# Fitting a helical minibinder to a BlaI/MecI/CopY family regulator

How do you cover a greasy protein surface when charged side chains sit all around it? That is the problem at this site on a bacterial transcriptional regulator of the BlaI/MecI/CopY family, whose helices display leucines, valines and alanines alongside glutamates and arginines. Burying nonpolar surface generally favors association, while stripping water from a charge carries a cost, and a binder has to balance the two.

The target sequence: MTFRIRPGKTGVALRLHDLEAEIMDVVWSRKLRRFAVSDVLAVLEKRREVAYTTVMTTVARLHDKGLLSRERDGKRYLYSACGDREEFLQSTAREVFESLGAPAGRESLALLVETVSSADTSTLDELEQLIQLRRKELGS

The starting minibinder, 67 residues long: SMSLTTIKMINEILARLLKMLKKAGSAKAKINAEIVEKLMKMLVKKYKKATGGGDEEEVEKMKALIN

Folding the sequences together gives this model.
Amino acid sequence: MTFRIRPGKTGVALRLHDLEAEIMDVVWSRKLRRFAVSDVLAVLEKRREVAYTTVMTTVARLHDKGLLSRERDGKRYLYSACGDREEFLQSTAREVFESLGAPAGRESLALLVETVSSADTSTLDELEQLIQLRRKELGS
Amino acid sequence: SMSLTTIKMINEILARLLKMLKKAGSAKAKINAEIVEKLMKMLVKKYKKATGGGDEEEVEKMKALIN
């Protein structure tokens, strides 16, 4: 089974929000299969306070992004990861790599930098300046 | 089409991102760090293929940045 970023989803899967990444980390590390929202909640609650509705909304979002599949089980959904962690990391890396080699690769690199470094503005500023300097050198 | 200079520039930028991500420690940063590591390995392969194996010193330098 191979992960793919679905049409209509923006760019690089590196845009997982903090809770989305936590949930996928739980799903893969605990090898959860055909799980309910409550199964993930039980694990997360051991680490910190989190509301059921917040986890439910985030699991649904992961399904919409194509990282989880679901099936109806009576009045609820059961979810499964669409592939294992290594398959996700590899397919995501491949898609990003291909975007870097495309005609808009410089814009893809800048987006990657912004996406993964958004929590550290001073580091982001330095990387942005380095990218601009290197673009000028390559352009001349 | 990426030039050899472009491949090396991207590898350097990704190495700095990797250092930052490894410090962060969150589940998100950990996932992103692993993706960046895989990207850097792909860049090493591309560089090695583009040089026909004729620049092993640079290849080892690029590999060292992943750690």

All structures and binding outcomes here are computed predictions, not measurements. Each round edits the best design so far, called the parent, and compares the result with it. The binder meets the target mainly through its helices 1 and 2.

## Round 1: I13L and L39R

What happens with I13L in helix 1 and L39R in helix 2?

Prediction: The variant is expected to bind far more weakly, and the parent stays. Binder I13 rests against target L109 and L130, while binder L39 meets target A93, V96 and F97. The variant cannot be placed reliably, so its contacts are unknown. Pushing a charged arginine into that nonpolar patch is a plausible cause, though the edits are not tested separately.

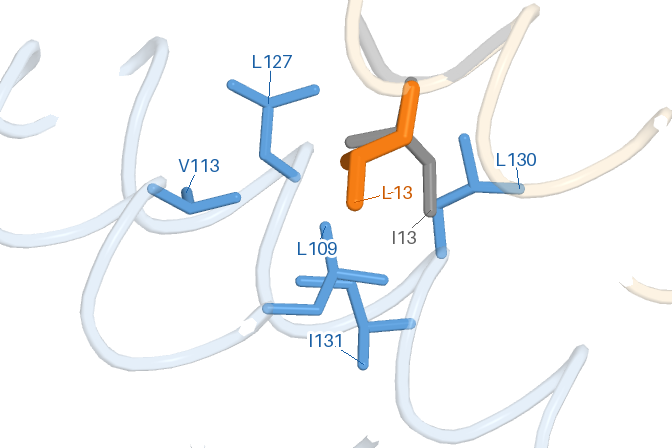
I13L near target L109, L127 and L130, with the variant overlaid on the parent's pose, the old side chain gray, the new one orange and target residues blue. The close-ups each come from a single predicted structure, whose polar contacts are dashed; the discussion ignores those that don't recur across predictions.

## Round 2: A27V and K28A

How does the start of helix 2 respond to A27V and K28A?

Prediction: This design is predicted to bind more tightly and becomes the parent. Binder V27 keeps alanine's contacts with target A21 and D25 and also reaches E22. Binder K28 lay against target L16 and D18, which A28 only grazes. Some helix 1 contacts shift too. The gain may come from valine's extra surface, from removing a bulky lysine, or both.

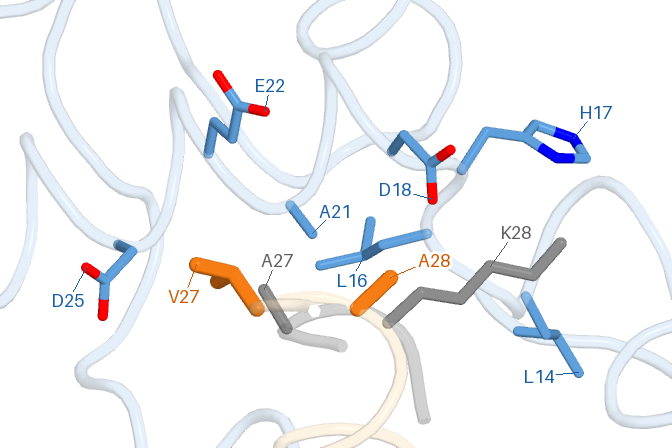
A27V and K28A beside target L16, D18, A21, E22 and D25.

## Round 3: V27P and A28K

What if the same positions receive V27P and A28K?

Prediction: Modelled binding is much weaker, so both edits are dropped. Binder V27 touches target A21, E22 and D25, and binder A28 sits lightly beside the target's L16 loop, but the variant has no dependable placement. Proline lacks a backbone NH and could disturb the helix, while the returning lysine may crowd the loop.

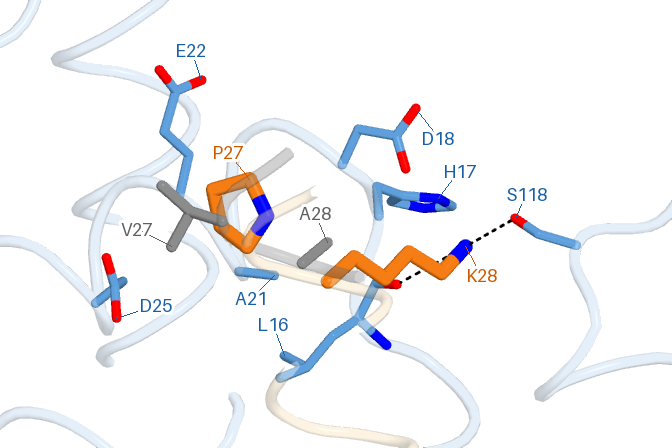
V27P and A28K with target L16, D18, A21, E22 and D25.

## Round 4: K46D

Does reversing a charge in helix 2 with K46D matter?

Prediction: Binding is predicted to stay about the same, and the parent is kept. Lysine and aspartate both lean on target F97, suggesting that this contact depends little on charge.

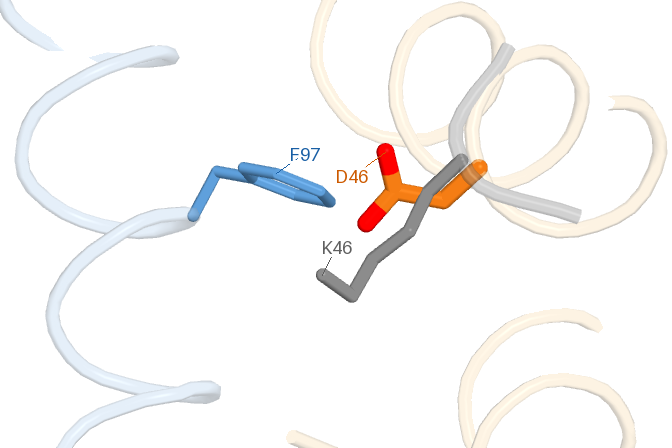
K46D next to target F97.

## Round 5: R16Y and K38R

What do R16Y in helix 1 and K38R in helix 2 do together?

Prediction: The pair is computed to bind far more weakly and is discarded. In the parent, binder R16 forms a salt bridge with target E126, and binder K38 with target E86. Tyrosine removes the first positive charge and arginine reshapes the second. With no trustworthy structure for the variant, the blame cannot be divided.

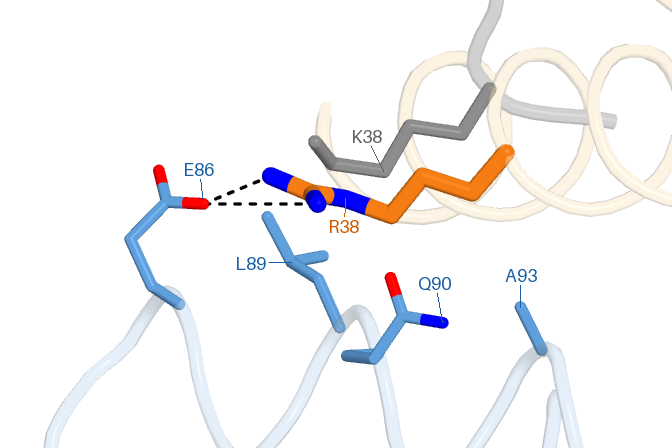
K38R among target E86, L89, Q90 and A93.

## Round 6: T6N and K38N

How does an asparagine in each helix, through T6N and K38N, fare?

Prediction: Weaker binding is expected, and the parent stands. Binder T6 hydrogen-bonds to target E137, whereas N6 finds no lasting partner. Binder N38 gives up lysine's salt bridge to target E86 and only brushes L89 and Q90, probably because it is too short. Binder S3 also loses its hydrogen bond to target E137, so either edit could contribute.

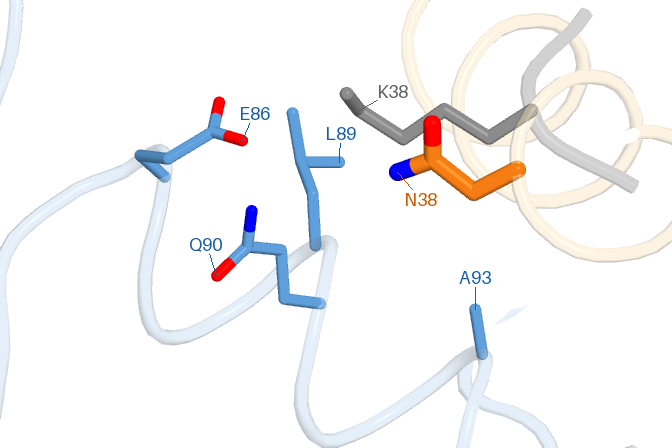
K38N facing target E86, L89, Q90 and A93.

## Round 7: M2I

What is the effect of M2I in the binder's opening loop?

Prediction: Computed binding hardly changes, so M2 remains. Methionine lies against target L100, while isoleucine only skims target L100, R134 and E137. This loop contact appears to contribute little.

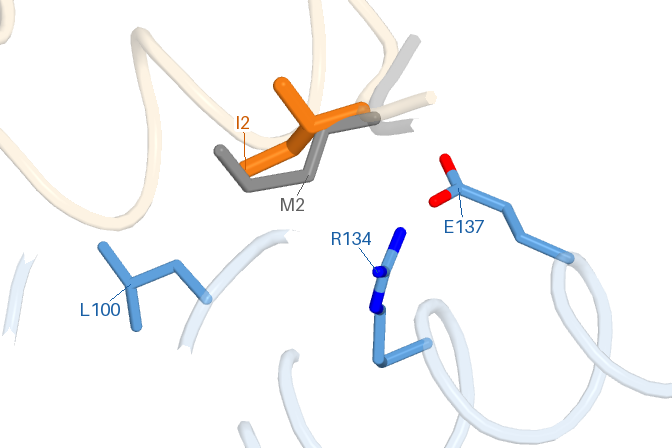
M2I near target L100, R134 and E137.

## Round 8: S3T and L39E

What follows from S3T in that loop and L39E in helix 2?

Prediction: The variant is predicted to bind far more weakly and is set aside. The binder docks differently: position 3 moves from target E137 to D18, and position 39 leaves target V96 and F97 for a glancing contact with P7. As in round 1, a charge at 39 is the likely trouble, but again it comes with another edit.

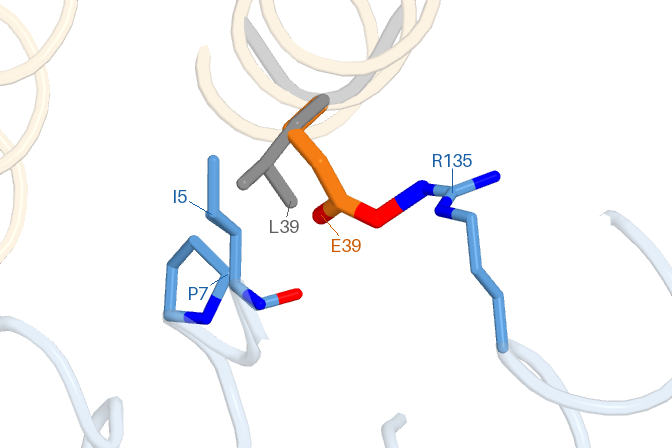
L39E with target I5, P7 and R135, the parent binder overlaid on the variant's pose.

## Round 9: K38Y

How does an aromatic ring, introduced by K38Y, suit helix 2?

Prediction: Tighter binding is predicted, and Y38 joins the parent. Tyrosine replaces the salt bridge to target E86 with hydrogen bonds to E86 and Q90, while still lying against L89 and Q90. A broad ring with a polar tip seems to match this mixed surface. The gain comes even though binder S3 and T6 lose their hydrogen bonds to target E137, and binder E34 ends up near the like charge of target E86.

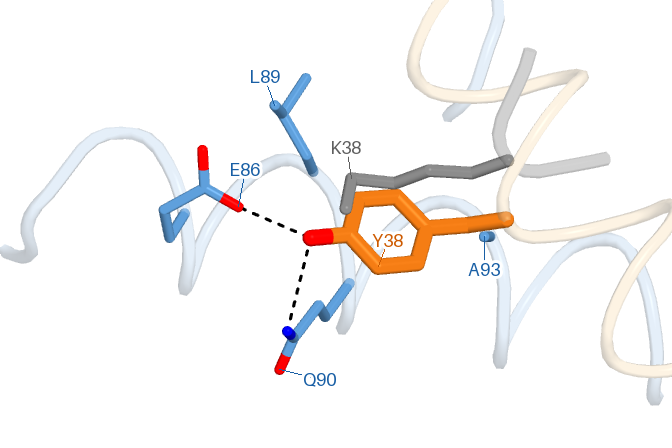
K38Y alongside target E86, L89, Q90 and A93.

## Round 10: I35T

What does I35T do in the middle of helix 2?

Prediction: This single edit is expected to weaken binding greatly, so I35 stays. Isoleucine nestles among target L89, T92 and A93, and threonine keeps only T92 and A93. Both side chains are branched, but threonine is smaller and carries a hydroxyl, so it probably buries less nonpolar surface and costs more to take out of water.

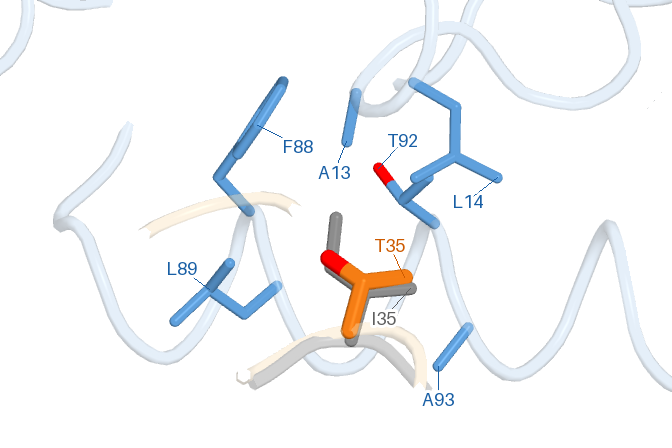
I35T amid target L14, L89, T92 and A93.

## Round 11: I13L and N32T

What happens when I13L returns, now with N32T in helix 2?

Prediction: The design is predicted to bind more tightly, and both edits are carried forward. Binder L13 keeps target L130 and trades L109 for L127. Binder T32 meets target T115, where asparagine had no stable contact. Binder M9 also picks up target L130 and L133 in place of R134, and binder T6 regains target E137. Neither edit can take sole credit, but leucine is evidently tolerable at 13, which points toward L39R as the problem in round 1.

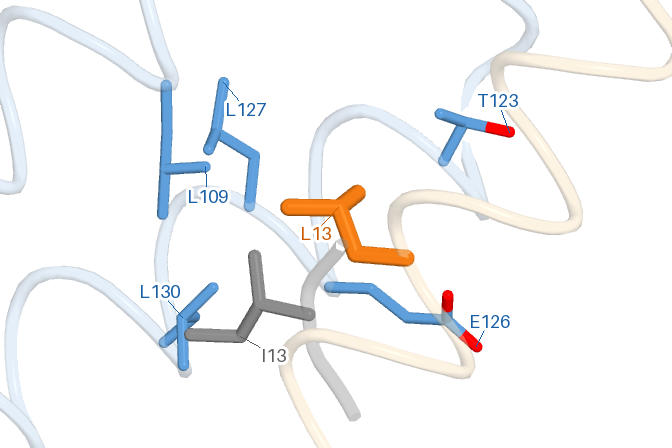
I13L beside target L109, L127 and L130.

## Round 12: L14R and M42R

How does the binder take an arginine in each helix, L14R and M42R?

Prediction: Predicted binding falls steeply, and the parent is retained. Binder L14 sits at the fringe of target L109 and L112, while binder M42 covers target A93, R94 and F97. No reliable complex emerges for the variant. Both charges would face largely nonpolar surface, and binder R42 might also be repelled by target R94.

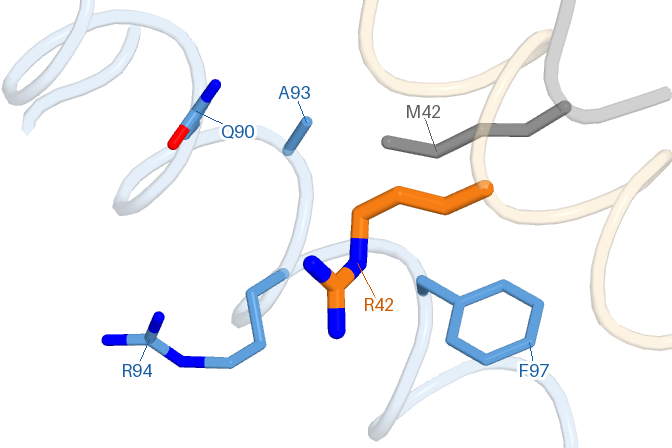
M42R near target Q90, A93, R94 and F97.

## Round 13: I35T

How does I35T behave in the parent that now carries L13 and T32?

Prediction: It is again predicted to bind more weakly and is not kept. Binder T35 loses target L89, holds T92 and A93, and now touches target L14. The penalty is smaller than in round 10, perhaps thanks to that new contact, but both backgrounds favor isoleucine.

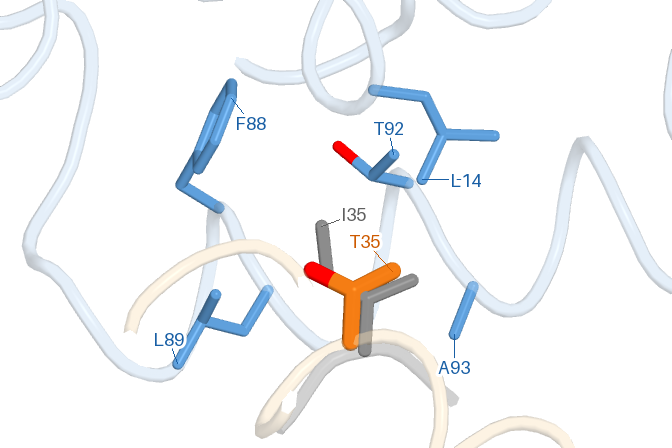
I35T with target L14, F88, L89, T92 and A93.

## Round 14: I35Y and L43Y

What about larger side chains on helix 2, with I35Y and L43Y?

Prediction: Far weaker binding is computed, leaving the parent in place. Binder I35 fits against target L89, T92 and A93, and binder L43 against target F97, but the variant's position is too uncertain to read. Tyrosine may be too bulky for the space at 35, although L43Y could also be responsible.

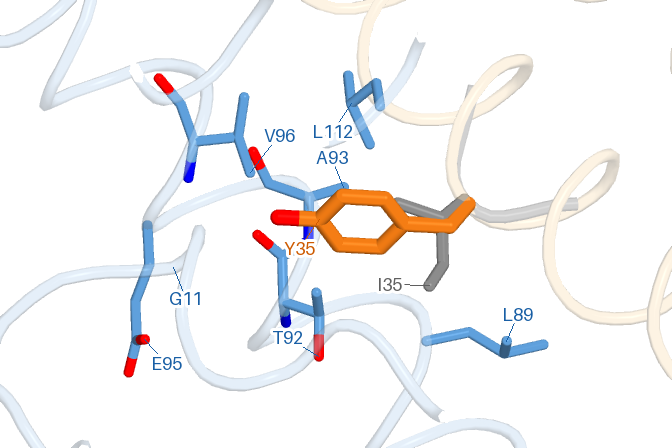
I35Y near target L89, T92, A93 and V96, with the variant overlaid on the parent's pose.

## Round 15: S3K and M42Y

What comes of S3K in the loop and M42Y in helix 2?

Prediction: The variant is expected to bind about as tightly as the parent, which stays. Binder S3 hydrogen-bonds to target E137 in this parent, and K3 keeps a link through the backbone. Binder Y42 covers target A93, R94 and F97 as methionine does, adding a hydrogen bond to the backbone of target Q90. Position 42 seems to have room for a ring, though the added bond brings no evident gain.

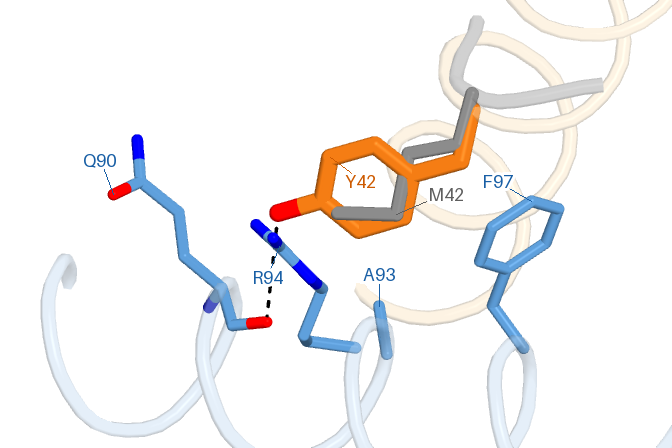
M42Y against target Q90, A93, R94 and F97.

## Round 16: L17I and K46M

Do L17I in helix 1 and K46M in helix 2 shift the balance?

Prediction: Modelled binding is essentially unchanged, and neither edit is adopted. Binder I17 retains leucine's contact with target V116 and exchanges L112 for V113, one nonpolar neighbor for another. Binder M46 touches target F97, just as lysine and aspartate do.

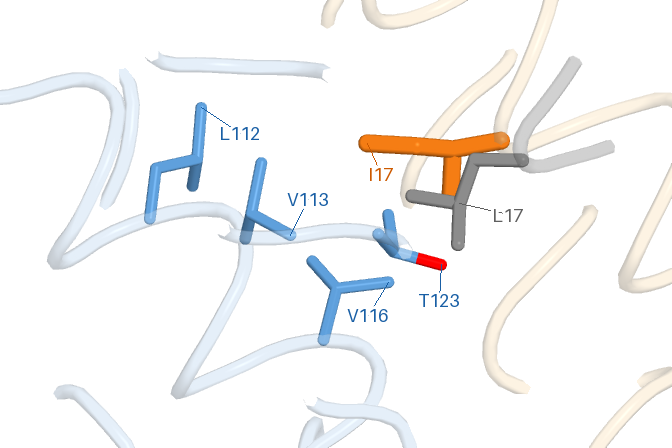
L17I among target L112, V113, V116 and T123.

## Round 17: R16M and V27T

Where do R16M in helix 1 and V27T in helix 2 lead?

Prediction: This pair is predicted to bind more weakly, so the parent continues. Binder R16 makes a salt bridge with target E126 and a hydrogen bond with S122. Methionine can make neither, and instead lies along target E126, L127 and L130. Binder T27 keeps valine's neighbors, target A21, E22 and D25. The lost polar links are the more visible explanation, but a cost from threonine's hydroxyl cannot be excluded.

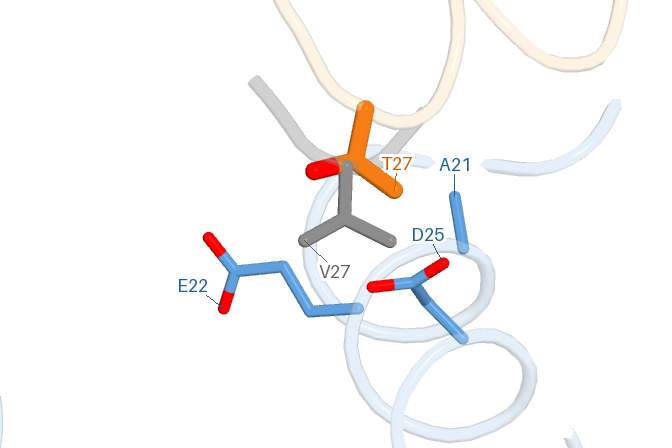
V27T beside target A21, E22 and D25.

## Round 18: V36I

What does one more carbon on helix 2, from V36I, change?

Prediction: Expected binding stays level, and V36 is kept. Neither side chain makes a persistent contact with the target. Binder T32 loses touch with target T115 at no apparent cost, a reason for caution in crediting that contact for round 11.

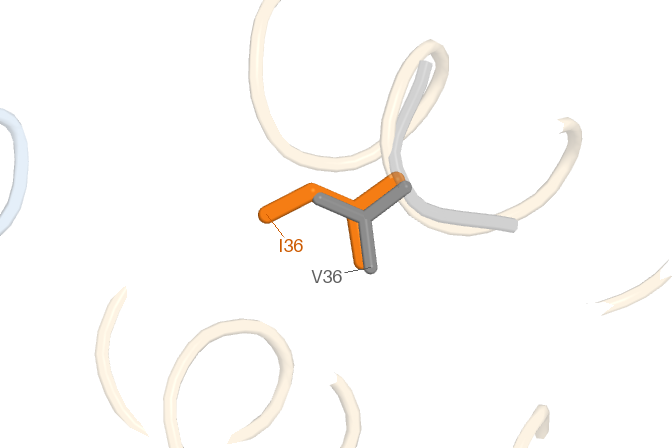
V36I on the binder, with no target residue close enough to be drawn.

## Round 19: V27E and A28K

How do neighboring opposite charges, V27E and A28K, fare at the start of helix 2?

Prediction: The variant is predicted to bind more weakly and is not taken up. Binder E27 keeps valine's contacts with target A21, E22 and D25, but brings its negative charge close to D25. Binder K28 reaches further than alanine, resting on target L16 and hydrogen-bonding to its backbone. Repulsion may outweigh that bond, or lysine may carry a cost of its own.

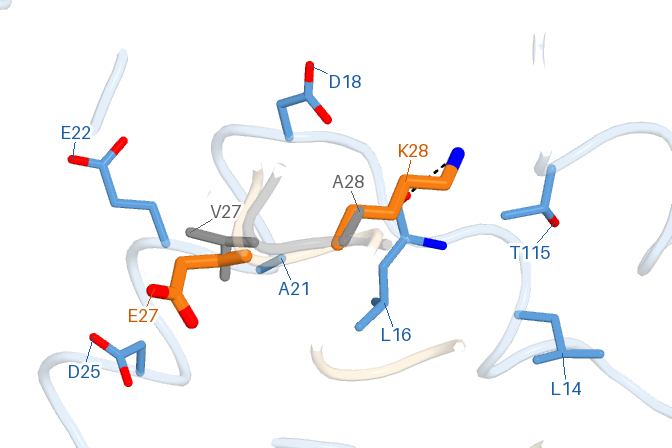
V27E and A28K with target L16, D18, A21, E22 and D25.

## The resulting design: I13L, A27V, K28A, N32T and K38Y

The best design is the parent established in round 11, which is predicted to bind far more tightly than the starting binder and has a confidently modelled interface.

Its sequence: SMSLTTIKMINELLARLLKMLKKAGSVAAKITAEIVEYLMKMLVKKYKKATGGGDEEEVEKMKALIN

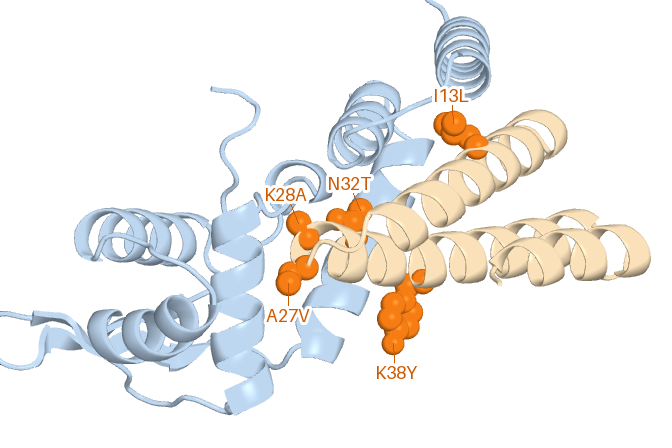
The whole final complex, with the target pale blue, the binder pale orange and the side chains that differ from the start as orange spheres.

## What this target wants from a binder

The predictions favor a nonpolar face on each helix. On helix 2, binder I35, L39, M42 and L43 cover the target stretch from L89 to F97. Isoleucine at 35 has the clearest support, since threonine alone is penalized in both backgrounds. Leucine is the safe choice at 39 and 43, while 42 appears to accept methionine or tyrosine. On helix 1, binder M9, I10, L13, L17, M20 and L21 cover a patch that includes target L112, V116, L127, L130 and L133.

Around this core, the predictions favor side chains matched to mixed surfaces. Binder Y38, the only improvement isolated as a single edit, combines packing with hydrogen bonds to target E86 and Q90. Binder R16 and E34 pair with target E126 and R85, respectively. Valine at binder position 27 with alanine at 28 is favored as a pair, as is leucine at 13 with threonine at 32. Binder positions 2, 36 and 46 are indifferent to the replacements tried.

The changes to avoid appear to be charges at binder positions 14, 39 and 42, a small polar or bulky aromatic residue at 35, proline or an acid at 27, and removal of the arginine at 16. Apart from I35T, these warnings come from paired edits, so each is an inference about why predicted binding weakens.